Interviewer: What chemical problem does this site pose?

Designer: The target, a CBS domain-containing protein from Paenibacillus, presents a mostly helical surface where aromatic and aliphatic side chains lie among charged ones. A binder has to cover the greasy parts while accommodating the charges. All structures and outcomes here are model predictions, and experiments might show something different.

Interviewer: The target sequence is: MTTIFRTDFLAGPMNAHQLSTDPTPHLSEVLQFAPSIRSSQTCRETIRVMFSYPDSPCIVVCDKKEQPIGLVMCERFYLRVCSRIGRDSFYNDPISKLMSQHFLTADINDSFAKIAAAANNRPPGMRNDCVILTNNGRFTGIIQASDLNRML

The starting binder is: DPEDRAIELFFELFDRLARRLEAARRQGGDGARAFYAPFLSPDIRELFDEFLDRLAEQFADTPAARQVFRNAKRFMRRFYRQQLRRLAQ

Predicted starting complex, target first:
Amino acid sequence: MTTIFRTDFLAGPMNAHQLSTDPTPHLSEVLQFAPSIRSSQTCRETIRVMFSYPDSPCIVVCDKKEQPIGLVMCERFYLRVCSRIGRDSFYNDPISKLMSQHFLTADINDSFAKIAAAANNRPPGMRNDCVILTNNGRFTGIIQASDLNRML
Amino acid sequence: DPEDRAIELFFELFDRLARRLEAARRQGGDGARAFYAPFLSPDIRELFDEFLDRLAEQFADTPAARQVFRNAKRFMRRFYRQQLRRLAQ
Repeated sequence: MTTIFRTDFLAGPMNAHQLSTDPTPHLSEVLQFAPSIRSSQTCRETIRVMFSYPDSPCIVVCDKKEQPIGLVMCERFYLRVCSRIGRDSFYNDPISKLMSQHFLTADINDSFAKIAAAANNRPPGMRNDCVILTNNGRFTGIIQASDLNRML
Repeated sequence: DPEDRAIELFFELFDRLARRLEAARRQGGDGARAFYAPFLSPDIRELFDEFLDRLAEQFADTPAARQVFRNAKRFMRRFYRQQLRRLAQ
């Protein structure tokens, strides 16, 4: 019944930049899956998504056109909802109340170096946030900040 | 529905663990981060993993609930590592 689940079989067995004549890696080489949800879904529903995708660092909030409108970093979200007081405060609230509206997006065709620089230029509290990757404005996946820095 | 009950039980048992750890910390610990501090102790992480294993055993007859507990363990191991890395910085 949910529109948020995608199985993403990201290929990672090959070091693509060792096989390429292009000296710069492409963003597709560090793209990984993250689930998406709608802003009206509750924090309770978001917890369920978080536990359904335990390896994902984040959940992306999208509109009807699959455009990213919010970011839920699972570490910070868990801290807000893991206590009884936090759950009582937010459980039935829409995720739009807790999601971050301050996130970096990148198009799949953007320069790796440009996006890595933009990610590192974020305020210290956001520097480790996932970067949301799009294809023509539609959500496609995420990039972990560590993966941007590792490839430099 | 069995997944929701498994998640609720996970949070209930985690709250119980946190209360027991809070009591132990009153003997000399910083009280401000009581729920968070247990993830810094190897002994407490081992106890937490034991509780999750016992929860999985209690739900052994429902595949959906077993999967929720396996996923919760994986999530919490990632969460532990992230918190420890953050505190090391």

What happens in the first trial, with E3->L and I7->L?

Designer: In the binder's first helix, E3 forms a salt bridge with target R48, and I7 lies against R48 and F51. The pair gives a large predicted loss, with no reliable binding pose. Removing the charge or reshaping the hydrophobic contact could each be responsible.

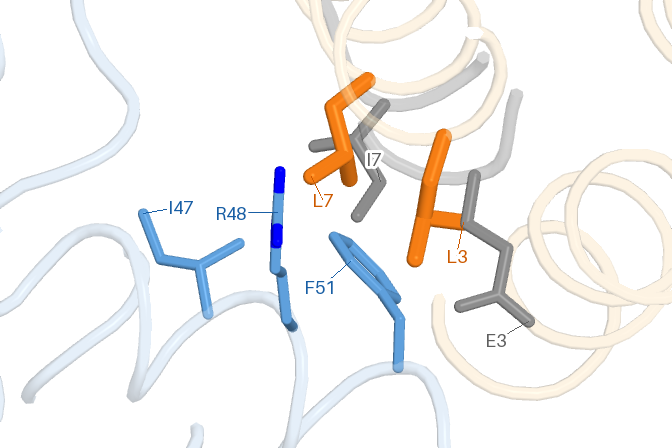
E3->L and I7->L near target R48 and F51, with old side chains gray, new ones orange and target residues blue. Dashes in these pictures mark polar contacts in a single prediction; the description keeps to bonds found in a majority of the models.

Interviewer: What about Q67->E with N71->L?

Designer: Both sit in the binder's fifth helix. Q67 has no lasting target contact, while N71 hydrogen-bonds to the backbone of target F51 and touches P54. Computed binding goes down sharply, and the binder's placement becomes uncertain. Leucine cannot make that hydrogen bond, though the added charge may also matter.

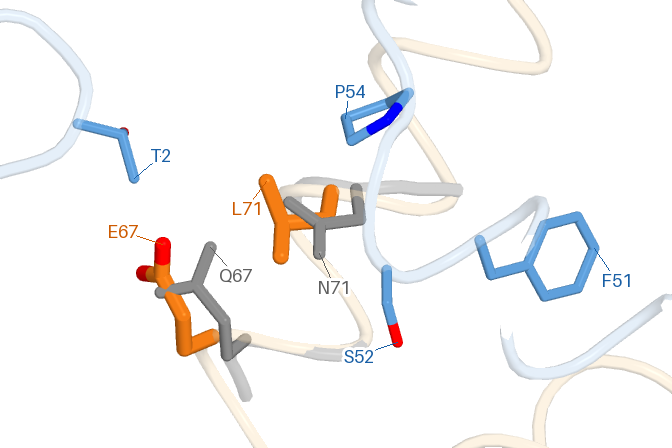
Q67->E and N71->L near target F51, S52 and P54.

Interviewer: And N71->L with F79->V?

Designer: Binder F79, also in the fifth helix, rests on target E75, Y78 and L79. This variant scores far below the running best, still the starting design, and has no dependable pose. N71->L is a shared suspect, but valine also gives up much of the ring's reach.

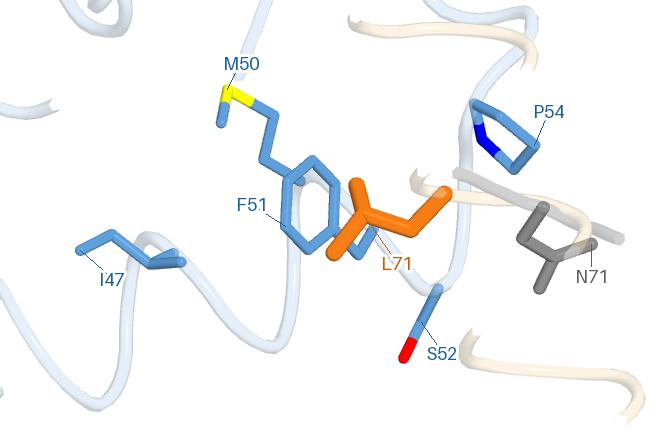
N71->L laid onto the earlier pose, near target F51, S52 and P54.

Interviewer: How do F10->Y and Q82->P fare?

Designer: Binder F10 contacts target F51, and binder Q82 just grazes target E75. Predicted affinity decreases. The new tyrosine keeps F51 and hydrogen-bonds to target Y78, and the proline touches E75, but binder R86 loses its salt bridge to E75. Proline may distort the fifth helix enough to outweigh the added bond.

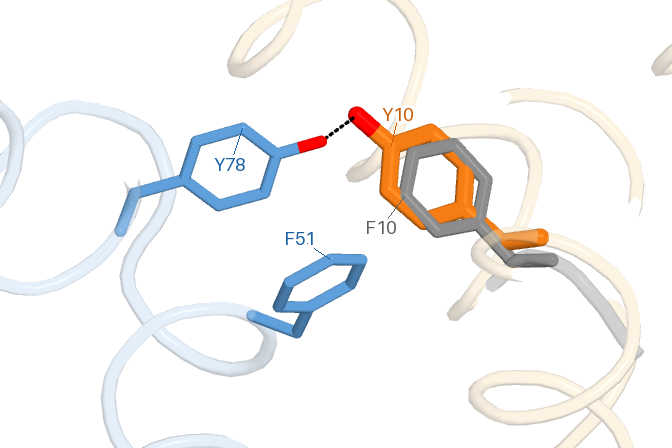
F10->Y beside target F51 and Y78.

Interviewer: What comes of F14->I and M76->W?

Designer: F14, in a binder loop, has no steady partner on the target, while binder M76 leans on target Y78. The combination is predicted to weaken binding greatly, leaving no trustworthy pose. Tryptophan may be too bulky here, or F14 may support the binder's own fold.

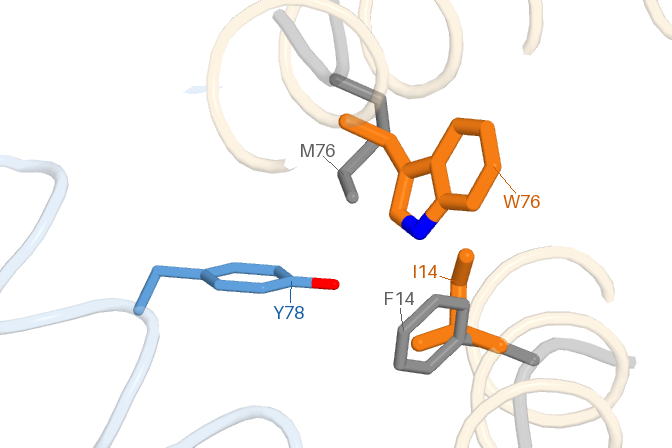
F14->I and M76->W near target Y78.

Interviewer: And F35->I with F75->S?

Designer: F35, in the binder's third helix, stays off the interface. Binder F75 nestles among target M50, F51, P54 and Y78. The predicted loss is large, and no clear pose emerges. Serine probably leaves that hydrophobic patch uncovered, although F35->I could contribute.

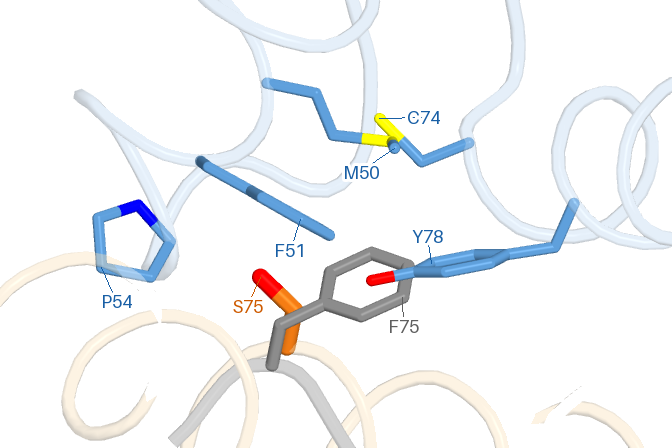
F75->S among target M50, F51, P54 and Y78.

Interviewer: What do N71->R and Q82->V do?

Designer: They replace the binder's hydrogen-bond donor to the target F51 backbone and its light contact with target E75. Computed binding goes down. Arginine lies along target F51, S52 and P54 without that bond, and valine touches E75. Extra surface may not repay a lost polar contact, but neither mutation is isolated.

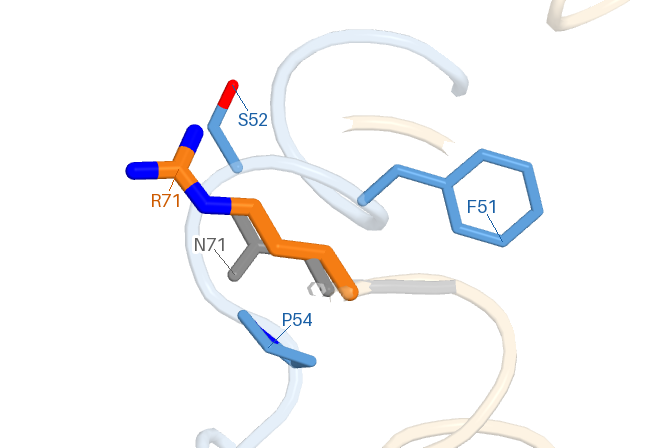
N71->R beside target F51, S52 and P54.

Interviewer: How about D15->E with F75->V?

Designer: D15, in a binder loop, skims target C82, S83, R84 and R87, while F75 covers the hydrophobic patch. The variant scores below the running best. Glutamate only brushes R84. Valine retains target F51, P54 and Y78 but misses M50, and binder A72 meets F51 as binder M76 leaves Y78. The smaller side chain seems to fill the patch incompletely.

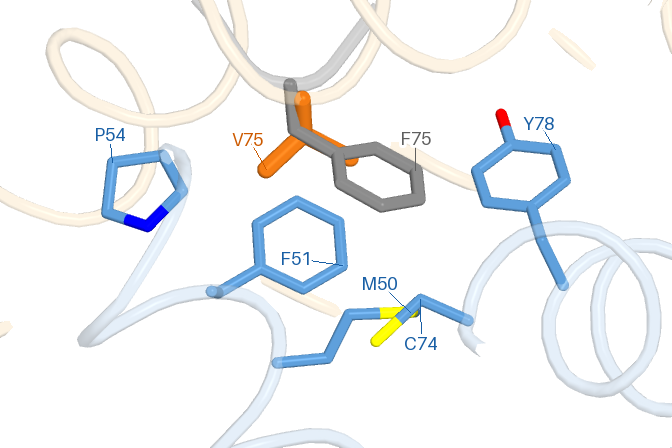
F75->V among target M50, F51, P54 and Y78.

Interviewer: What happens with A72->V and R78->N?

Designer: In the binder's fifth helix, A72 makes no steady contact, and R78 lies against target D55 and hydrogen-bonds to its backbone. Predicted affinity increases, making this the running best. V72 reaches target F51, while N78 hydrogen-bonds to D55 and the backbone of target P54. Binder R74 also settles against D55, though binder F11 leaves target Y78. Added hydrophobic cover and a short polar group suited to the loop could both help.

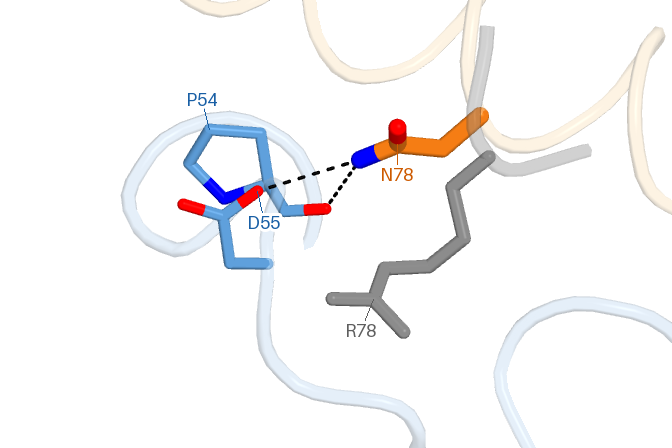
R78->N beside target P54 and D55.

Interviewer: On that design, what about F14->K and F75->N?

Designer: Binder F14 now grazes target Y78, and F75 still occupies the patch. Computed binding drops steeply, with no reliable pose. Like serine, asparagine is probably too small and polar for position 75, though lysine at 14 may add to the damage.

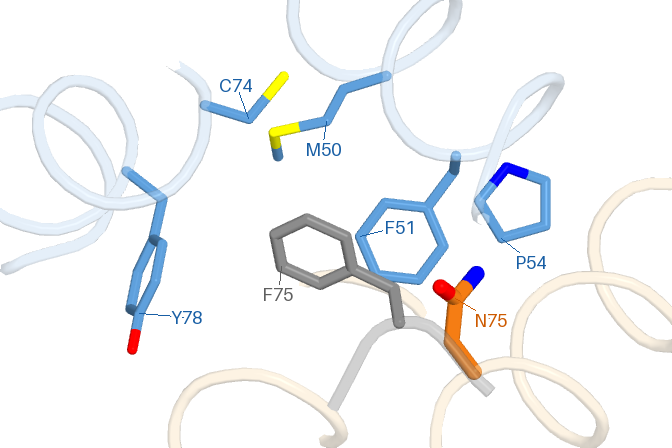
F75->N among target M50, F51, P54 and Y78.

Interviewer: And F11->D with F14->L?

Designer: F11, in the binder's first helix, contacts target I47, F51, C82 and R87, with binder F14 at the edge of target Y78. This scores far below the running best, and the pose is unresolved. Aspartate might seem to suit R87, but it likely sacrifices broad nonpolar contact. The leucine's share is unknown.

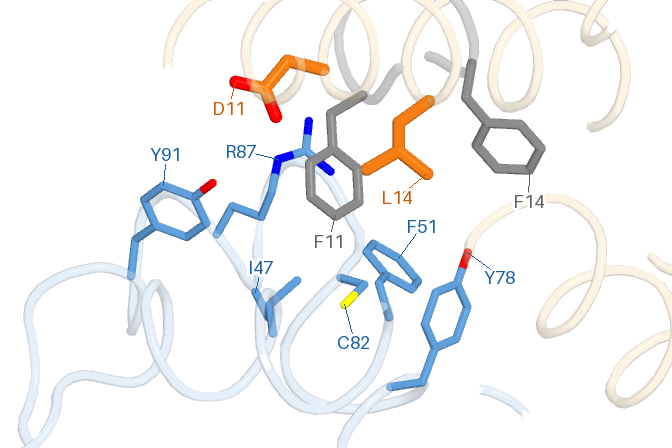
F11->D and F14->L laid onto the earlier pose, near target I47, F51, Y78, C82 and R87.

Interviewer: What do R16->D and R19->D bring?

Designer: Binder R16 sits in a loop without a steady target partner, and R19, in the second helix, is close to the like charge of target R84. There is a predicted gain, so both carry forward. D16 remains unengaged and D19 only brushes target S83 and R84, while binder A18 gains target Y78 and S83. Binder D15 loses a salt bridge to target R87. Relief of repulsion plausibly lets the second helix approach.

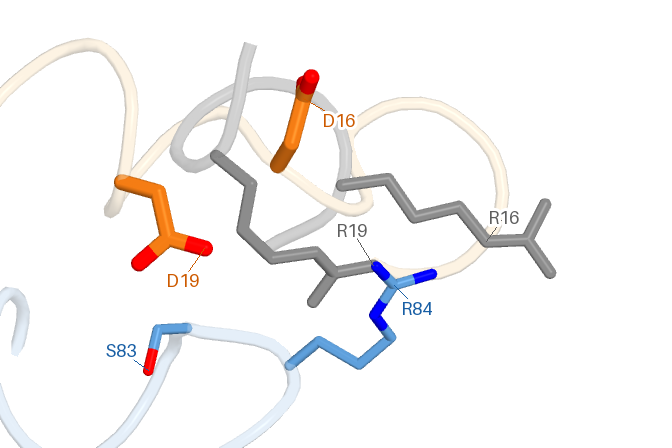
R16->D and R19->D near target S83 and R84, with the old binder laid onto the new pose.

Interviewer: How do A60->L and F79->L compare?

Designer: A60 is in a binder loop off the interface, and binder F79 currently touches target E75 and L79. The pair is predicted to strengthen binding and becomes the running best. The leucine at 60 makes no steady contact, and the one at 79 meets target E75 and Y78. Binder D19 settles against target S83, but binder N71 loses its hydrogen bond, E8 its bond to target Y91, and F11 its contact with target I47. These contacts don't clearly explain the gain.

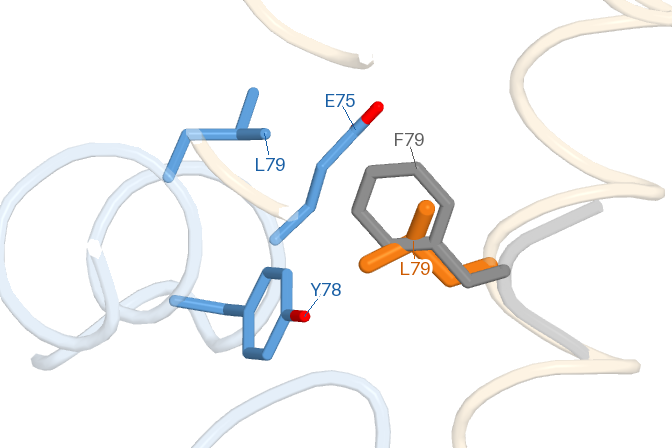
F79->L beside target E75, Y78 and L79.

Interviewer: What about I7->L with F11->D?

Designer: Binder I7 rests on target R48 and F51, and F11 on target C82 and R87. Predicted affinity decreases sharply. Leucine keeps only F51 and aspartate scarcely reaches R87, although binder R25 picks up target L79. The first helix appears to lose much of its grip. Each mutation has appeared in another large predicted loss, but never alone.

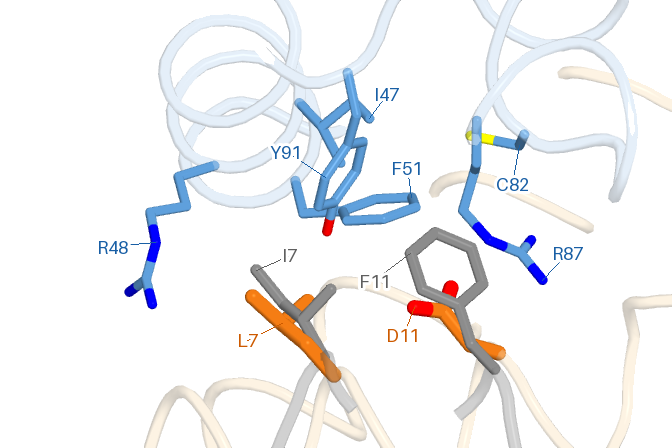
I7->L and F11->D near target R48, F51, C82 and R87.

Interviewer: And A18->N with Q83->L?

Designer: Binder A18 fits against target Y78, C82 and S83, and binder Q83 hydrogen-bonds to target E75. The result scores below the running best. Asparagine hydrogen-bonds to Y78 and the C82 backbone, and binder D19 trades its S83 contact for a salt bridge with target R84. Leucine touches E75 but cannot bond to it. That loss, or crowding at 18, may outweigh the new bonds.

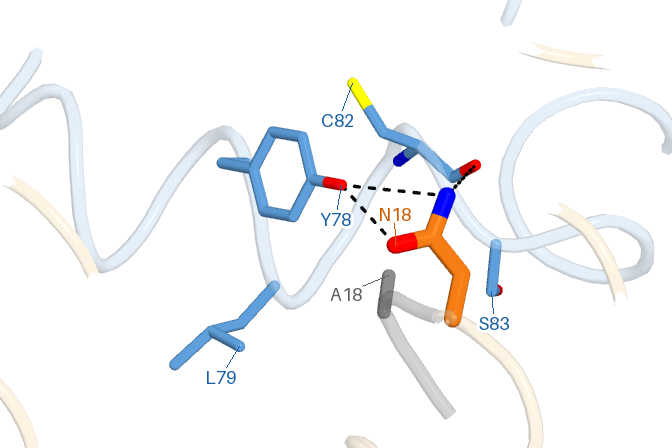
A18->N among target Y78, C82 and S83.

Interviewer: Which design is best overall?

Designer: The one carrying R16->D, R19->D, A60->L, A72->V, R78->N and F79->L. It scores far above the start, with a confidently predicted interface.

Its sequence is: DPEDRAIELFFELFDDLADRLEAARRQGGDGARAFYAPFLSPDIRELFDEFLDRLAEQFLDTPAARQVFRNVKRFMRNLYRQQLRRLAQ

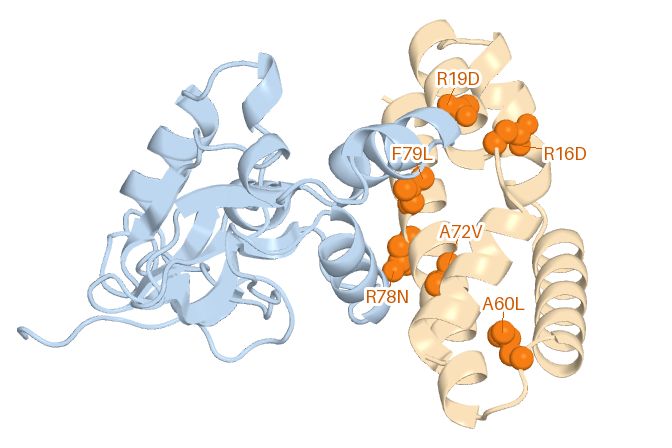
The final complex, with the target pale blue, the binder pale orange and side chains that differ from the start as orange spheres.

Interviewer: So what does this target want from a binder?

Designer: The predictions favor hydrophobic cover over target F51 and Y78, centered on binder F75 and flanked by I7, V72, M76 and L79. They also favor keeping F11 against target C82 and R87, and a small residue at 18.

Around that core, they favor acidic binder residues near target R44 and R48, N71, R74 and N78 along the target's P54 and D55 loop, and Q83 and R86 facing target E75. They disfavor small or polar residues at binder position 75, aspartate at 11, proline within the fifth helix and positive charge near target R84. Because the mutations all come in pairs, each single preference remains an inference.